An arginine-rich surface asks two things of a binder. Each arginine ends in a positive charge that needs water or a polar partner, yet its long stem and flat tip also offer surfaces to pack against. UPF0102 protein NY78_3972, from Desulfovibrionales, poses this problem at a largely helical site, and the binder here is an antibody Fv.

Target sequence: MCAKHLDFGREGEACAEALLSAKGYVVVARNFSTRGGEVDLICRDGDTLVFVEVKARQAGSLARPDEAVTPAKRRKLVRAASAYLSEQDLWDRPCRFDVVAVVSTAGRLTATHLPDAFSLEDAGPAGQLYQPW

Starting design: VH: EVQLVESGGGLVQPGRSLRLSCTASGFKFSSSWMSWVRQAPGKGLEWVAEIQSKSKNYHTEYAESVKGRFTISRDDSKSIVYLQMNSLRTEDTALYYCTREDTEIDPSGSFGIEFMDVWGKGTTVTVSS VL: DIQMTQSPSSVSASVGDRVTITCRASQSISIYLNWYQQKPGKAPKLLIYAADILASGVPSRFSGSGSGTDFTLTISSLQPEDFASYFCQQVLSYPTTFGGGTKVEME

Co-folded model of the target and the binder:
């Protein structure tokens, strides 16, 4: 296989990454995990750190952008963000939580970017934690 | 009654191996995350290894000081956690505790924190010439 | 790794005293901090989780506070059964790490 061509069979994360890169985001980490937390992509949008959940859907399913991040997923994202900020000493940076929905239609992948998919207020006591944002 | 009982400790020479066992009872073992924590004589606590539940595909994590030498494993059918300790060093001398990890989730469901809520009495490992 | 520094390493106190133990993280851990009590010859016992929430069955004379890097465990009126060692633990990142402990001794 020649790696110079676009591979339409790649995972939804690669599709999401291509979309975000086209918007000028810089990917700084992939598949970051800690105890009780995980995040698919971590990006920079200028000075803002963006923690991204990538969700795959089949064509024809009902998309519900507000339901894309359940309380359990928010918990995992906030945990991963907290660990990353701690490890990198970046607590003073503005942060955001985004979703990228990837839809597969006959093997073709398309991505929709949903910025600010939830706030820390929606994540329960995490909004009461000491944080720069 | 929730209980953890460690066994398999002993006196061994440096470079040798030991296998610790932890038998669990009184709770749903297959859903629990388990850890080993050690305490050298007169010293503080040091986390050694963690093994997650079947739903997490038995993911493991290790302290850097034991990585490559120790292996944590579990047998859910017997409710046992193991710690295989190879290439033992004198600095591995300690009382080894088996612990159950639990998670408290706030009412909204969006915040959670882990802690070690059940501890065994420990089993002593002495590595000495 | 996140280092947890406890102070003091020991304290001599009498029944009825107010005892304050501090724990400092080498980097911010938000509220992902637990406290444990260990009596001589016994396994540790969970005392406080999430910096300030008492575990089930823990007397109200125990309290925790803090967030970020600086945390405090307070015993408002020391009882005879409180002579023990106390350890903080951060659970934000692997490896999870404990403070060096604070021994509370009878004067």
């Amino acid at each position: 296989m020649c790696a110079k061509h676009l591979d339409f069979g790649r995972e939804g994360e690669a599709c999401a990454e291509a979309l975000l890169s086209a918007k000028g985001y810089v990917v700084v980490a992939r598949n970051f995990s800690t105890r009780g937390g995980e995040v698919d992509l971590i990006c920079r949008d200028g000075d803002t750190l963006v923690f991204v959940e990538v969700k795959a859907r089949q064509a024809g399913s009902l998309a519900r952008p507000d339901e894309a991040v359940t309380p359990a997923k928010r918990r995992k994202l906030v945990r991963a963000a907290s660990a990353y900020l701690s490890e990198q000493d970046l607590w003073d940076r503005p942060c955001r939580f985004d979703v990228v929905a990837v839809v597969s239609t006959a093997g073709r992948l398309t991505a929709t970017h949903l910025p600010d998919a939830f706030s820390l207020e929606d994540a329960g006591p995490a909004g009461q934690l000491y944080q720069p944002w | 009654e929730v209980q953890l009982v460690e066994s398999g400790g002993g006196l061994v020479q440096p470079g040798r191996s030991l296998r610790l066992s932890c038998t669990a009872s009184g709770f749903k073992f297959s859903s629990s995350w388990m850890s080993w924590v050690r305490q050298a004589p007169g010293k503080g606590l040091e986390w050694v290894a963690e093994i997650q539940s079947k739903s997490k595909n038995y993911h493991t994590e290790y302290a850097e000081s034991v990585k490559g030498r120790f292996t944590i494993s579990r047998d859910d059918s017997k409710s046992i956690v193991y710690l295989q300790m190879n290439s033992l060093r004198t600095e591995d001398t300690a009382l080894y505790y088996c612990t159950r990890e639990d998670t408290e989730i706030d009412p909204s469901g969006s915040f959670g924190i882990e802690f070690m809520d059940v501890w065994g009495k420990g089993t002593t490992v002495t590595v000495s010439s | 790794d996140i280092q947890m520094t406890q102070s003091p390493s020991s304290v001599s106190a009498s029944v009825g005293d107010r005892v304050t133990i501090t724990c400092r993280a080498s980097q911010s851990i938000s509220i992902y901090l637990n406290w444990y009590q260990q009596k001589p010859g016994k396994a540790p016992k969970l005392l406080i989780y999430a910096a300030d929430i008492l575990a089930s069955g823990v007397p109200s004379r125990f309290s925790g506070s803090g967030s970020g890097t600086d945390f405090t465990l307070t015993i408002s009126s020391l009882q005879p059964e409180d002579f023990a060692s106390y350890f903080c633990q951060q659970v934000l990142s692997y490896p999870t790490t404990f403070g060096g402990g604070t021994k509370v001794e009878m004067e």

All structures and outcomes here are computed, and none has been checked by experiment. Binder residues carry H: or L: for the heavy or light chain, and target residues have no prefix. Numbering runs sequentially along each chain rather than following an antibody scheme.

In the starting model, H:Glu50 and H:Glu101 form salt bridges with Arg35, while H:Glu114 pairs with Arg79. The heavy chain's third binding loop, CDR-H3, lies against Arg75 and reaches Ala123 and Pro125. The light chain covers the helix from Arg79 to Ser86, along with nearby Trp91. This design is the first running best.

## Design 1: L:Y32H

Predicted binding by the L:Y32H variant trails that of the running best. L:Tyr32, in CDR-L1, rests against Arg79, and an electron-rich aromatic ring is a natural partner for arginine. Histidine has a smaller ring and may cover that side chain less well, though the variant cannot be placed reliably enough to tell.

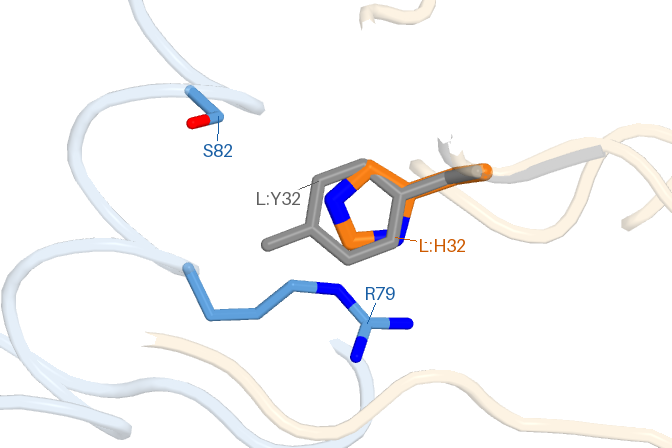
L:Y32H overlaid on the earlier pose near Arg79 and Ser82, with the old side chain gray, the new one orange and target residues blue. The close-ups each come from a single predicted structure, whose polar contacts are dashed; only those that persist from model to model count as bonds in the text.

## Design 2: H:D106G and H:G112I

Next to the running best, the variant with H:D106G and H:G112I is predicted to bind the target worse. Within CDR-H3, H:Asp106 leans on Pro125, and H:Gly112 grazes Arg75 and Arg79. One substitution removes a packing side chain while the other adds bulk at a flexible position. Either could be responsible, and the new contacts are uncertain.

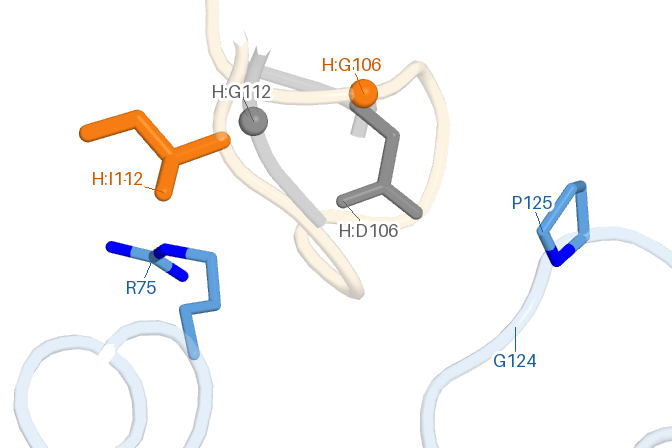
H:D106G and H:G112I with Arg75, Gly124 and Pro125.

## Design 3: H:G109I and L:L92K

I'd call H:G109I with L:L92K a predicted loser for binding the target. The backbone of H:Gly109 hydrogen-bonds to Arg75. L:Leu92, in CDR-L3, sits against Ser82 and Ala83 and makes a backbone hydrogen bond to Thr34. No dependable arrangement emerges for the variant. Isoleucine might distort the heavy-chain loop, or lysine might bring unwelcome charge to an already positive site.

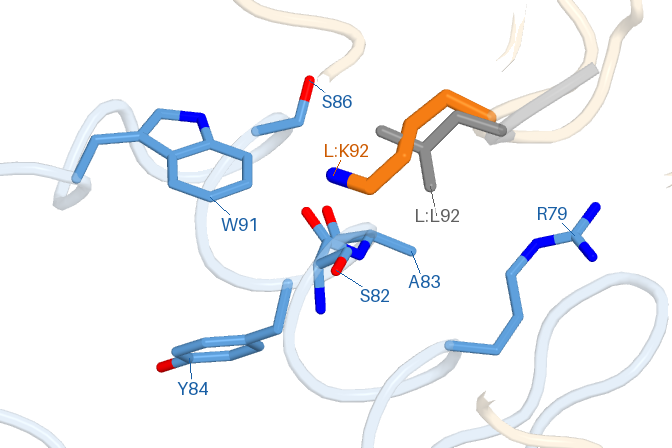
L:L92K superimposed on the earlier pose beside Arg79, Ser82, Ala83 and Ser86.

## Design 4: L:L92W

Per the model, L:L92W probably impairs recognition of the target. This time the leucine over Ser82 and Ala83 changes alone. Small residues like these let a binder come close to the helix, so tryptophan may simply be too large. That is an inference, since the position of its ring is unresolved.

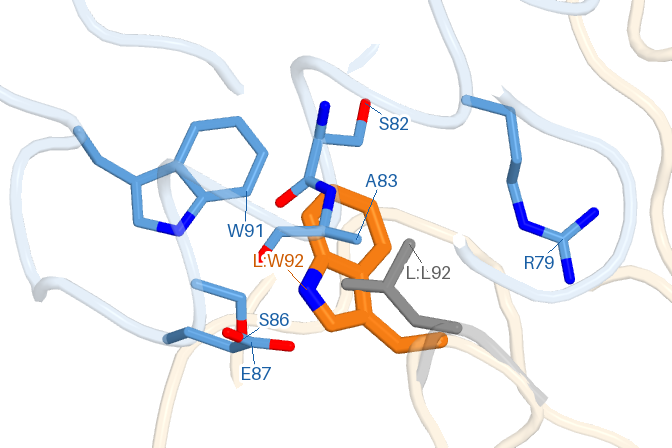
L:L92W laid onto the earlier pose with Ser82, Ala83, Ser86 and Trp91.

## Design 5: H:F111M

H:F111M leaves the antibody a weaker binder in the prediction. H:Phe111 in CDR-H3 lies against Pro125, and aromatic faces often pair well with proline rings. Methionine stays hydrophobic but trades a rigid, flat surface for a flexible chain. Its contacts are unclear, although the result suggests that shape matters here.

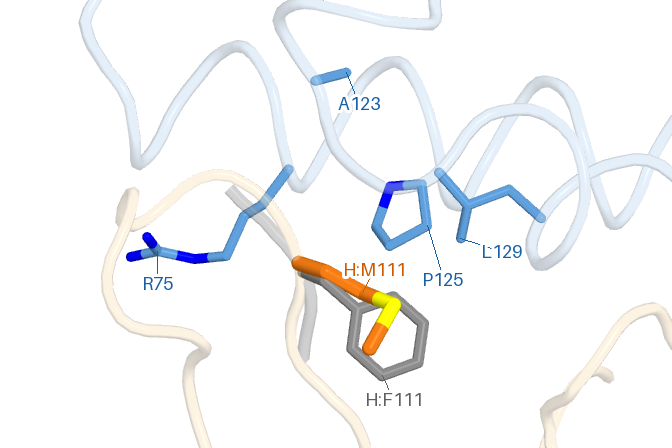
H:F111M with Arg75, Ala123, Pro125 and Leu129.

## Design 6: H:D106W and L:L92K

Computed binding with H:D106W and L:L92K falls short of the running best. The substitutions replace the aspartate touching Pro125 and the leucine covering Ser82 and Ala83, and the model settles on no clear alternative fit. Both designs containing L:L92K fare worse, which casts suspicion on the lysine, but neither tests it alone.

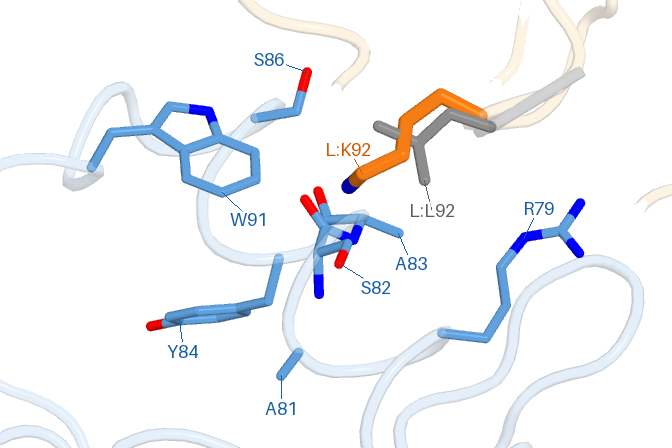
L:L92K on the earlier pose among Arg79, Ser82, Ala83 and Tyr84.

## Design 7: L:S30K

Compared with the running best, the L:S30K variant is expected to bind less well. L:Ser30 in CDR-L1 only brushes Trp91 and Leu129. Lysine brings a long, charged side chain toward these largely nonpolar neighbors, where shedding water could be costly. The predicted geometry is too uncertain to confirm this.

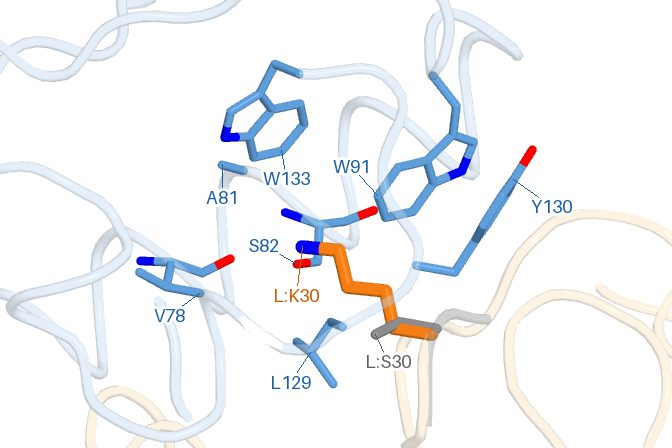
L:S30K overlaid on the earlier pose near Trp91, Leu129 and Tyr130.

## Design 8: L:Y32E

Going by the prediction, I'd count L:Y32E as a loss for binding. Glutamate could in principle pair with Arg79, which the tyrosine packs against, but no trustworthy structure shows such a bridge. Together with the histidine result, this suggests that a broad ring serves the position better than a smaller ring or an opposite charge.

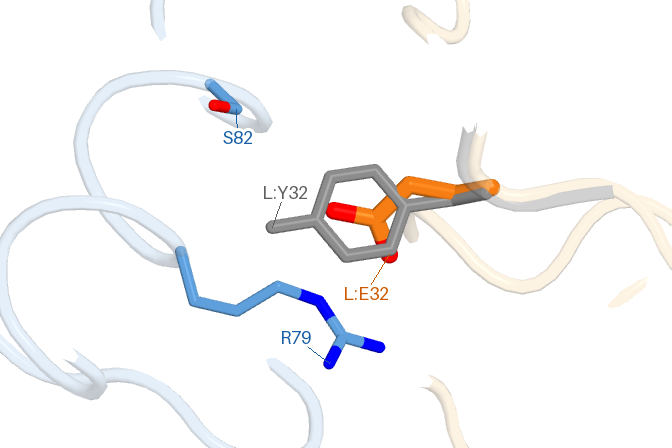
L:Y32E placed in the earlier pose beside Arg79 and Ser82.

## Design 9: H:E50T and H:G112P

According to the model, H:E50T with H:G112P probably weakens recognition. Threonine cannot replace the salt bridge from H:Glu50 in CDR-H2 to Arg35. Proline, meanwhile, restricts the backbone where H:Gly112 skims Arg75 and Arg79. Both are plausible costs, but with two changes and no reliable placement, they cannot be separated.

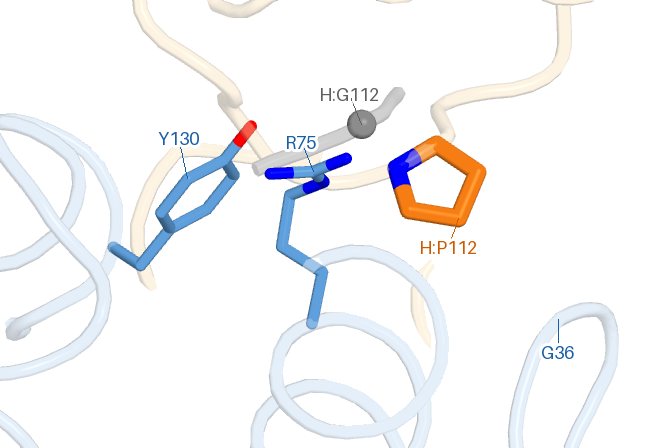
H:G112P with Gly36, Arg75 and Tyr130.

## Design 10: L:S30V

L:S30V makes the antibody a stronger predicted binder. Where serine makes only glancing contact with Trp91 and Leu129, valine nestles against Trp91 and Tyr130. Its compact, branched side chain can cover aromatic surface without burying a polar group. A preference for modest nonpolar bulk would also explain why lysine does poorly at the same position. L:S30V is carried forward in the new running best.

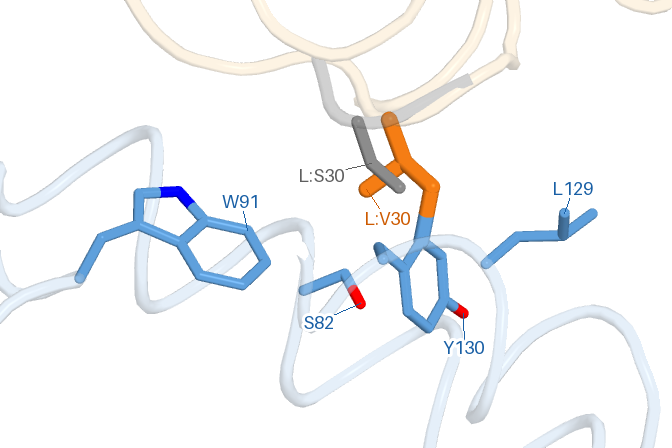
L:S30V with Ser82, Trp91, Leu129 and Tyr130.

## Design 11: H:E101Q and L:Y32D

Modelled binding with H:E101Q and L:Y32D lags far behind that of the running best. Glutamine removes the charge that H:Glu101 in CDR-H3 offers Arg35, and aspartate removes the ring lying against Arg79. Disturbing the partners of both arginines may explain the large drop, though the new contacts and each substitution's share are unknown.

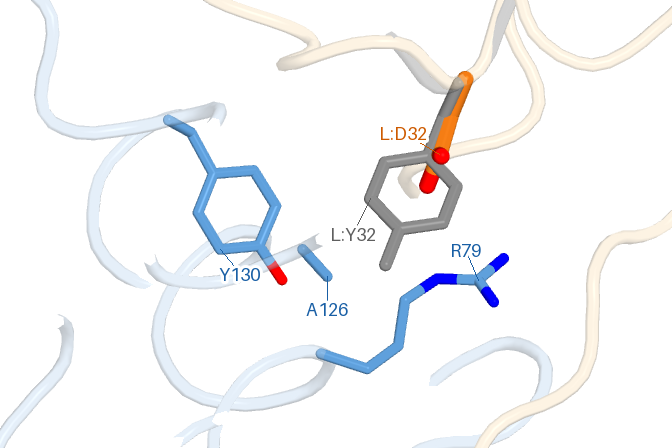
L:Y32D superimposed on the earlier pose with Arg79, Ala126 and Tyr130.

## Design 12: L:L92W with L:Val30 in place

Set against the running best, the L:L92W variant is predicted to bind far worse. Tryptophan again replaces the leucine over Ser82 and Ala83, and again no convincing fit appears. The valine in neighboring CDR-L1 does not rescue it, which supports the idea that this spot has little room for a large ring.

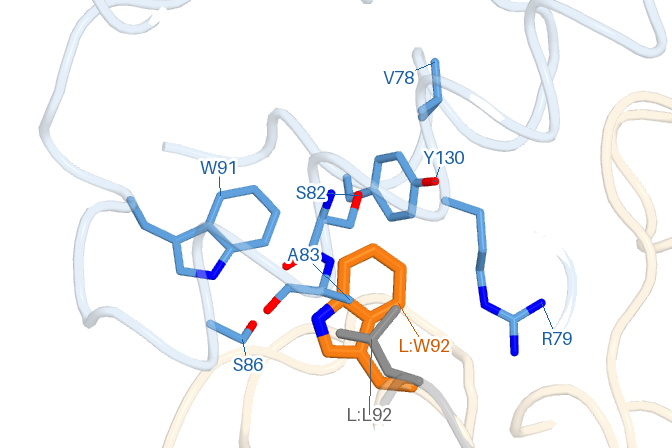
L:L92W laid onto the earlier pose near Ser82, Ala83, Trp91 and Tyr130.

## Design 13: H:W33L

I'd call H:W33L a predicted winner for binding the target. Neither tryptophan nor leucine at this CDR-H1 position makes a consistent target contact, so direct contacts do not explain the gain. Elsewhere, L:Ser93 gains a hydrogen bond to Glu87, and H:Glu114 loses a salt bridge that it makes with Arg35 in the running best. The smaller side chain may let nearby loops settle differently. H:W33L is kept alongside L:S30V.

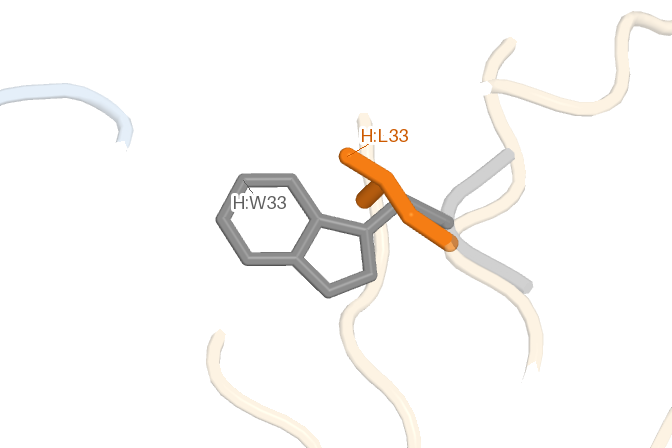
H:W33L, with no target residue close enough to be drawn.

## Design 14: H:S110L and L:T96V

Per the model, H:S110L with L:T96V probably enhances recognition of the target. In the running best, H:Ser110 in CDR-H3 lightly touches Pro71, Arg75 and the stretch from Ala123 to Pro125. Leucine packs against Arg74, Leu120 and Ala123, plausibly reaching nonpolar surface that serine cannot. In CDR-L3, valine swaps threonine's hydroxyl for a methyl group, and a faint contact with Arg35 becomes a packing one.

The binder also shifts on the target. H:Phe111 now meets Val78, H:Glu114 regains its bridge to Arg35, and the L:Val91 backbone hydrogen-bonds to that same arginine. In exchange, Thr34 loses its contacts with L:Leu92 and L:Tyr94, and the bond between L:Ser93 and Glu87 disappears. Neither substitution can be credited alone, and both are carried forward.

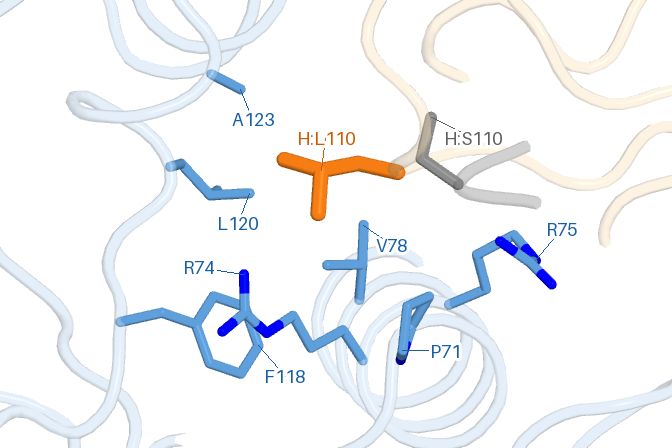
H:S110L with Arg74, Arg75, Leu120 and Ala123.

## What this target wants

The overall best design combines L:S30V, H:W33L, H:S110L and L:T96V. It is predicted to bind far better than the start, and its interface is modelled with confidence.

Final design: VH: EVQLVESGGGLVQPGRSLRLSCTASGFKFSSSLMSWVRQAPGKGLEWVAEIQSKSKNYHTEYAESVKGRFTISRDDSKSIVYLQMNSLRTEDTALYYCTREDTEIDPSGLFGIEFMDVWGKGTTVTVSS VL: DIQMTQSPSSVSASVGDRVTITCRASQSIVIYLNWYQQKPGKAPKLLIYAADILASGVPSRFSGSGSGTDFTLTISSLQPEDFASYFCQQVLSYPVTFGGGTKVEME

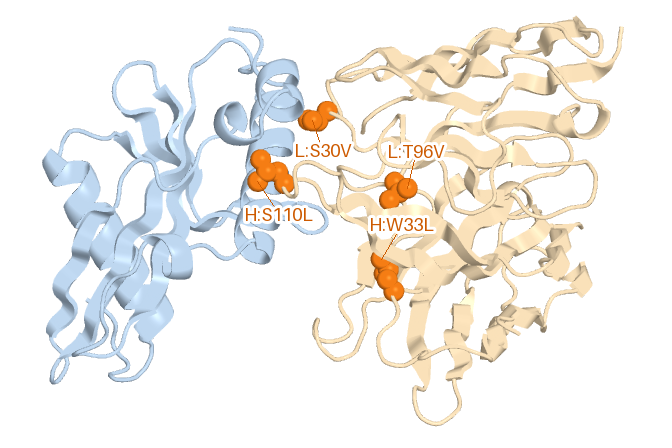
The whole final complex, with the target pale blue, the binder pale orange and the side chains that differ from the start as orange spheres.

The predictions favor a binder that gives the arginines both polar partners and packing. Glutamates at H:50, H:101 and H:114 surround Arg35, with H:Glu114 also reaching Arg79. The backbones of H:Gly109, H:Gly112 and L:Val91 add hydrogen bonds. For packing, L:Tyr32 covers Arg79, H:Ile105 covers Arg75, and L:Tyr94 and L:Val96 lie against Arg35.

Around that core, they favor nonpolar side chains of suitable shape: valine at L:30 for Trp91 and Tyr130, leucine at L:92 for Ala83, and phenylalanine at H:111 for Val78. Leucine at H:110 is favored together with valine at L:96, and leucine at H:33 appears to help indirectly.

They argue against lysine at L:30, tryptophan at L:92, methionine at H:111, and trading L:Tyr32 for histidine or an acid. Neutralizing the glutamates, replacing the CDR-H3 glycines or H:Asp106, and putting lysine at L:92 also look risky, though that evidence comes only from paired substitutions.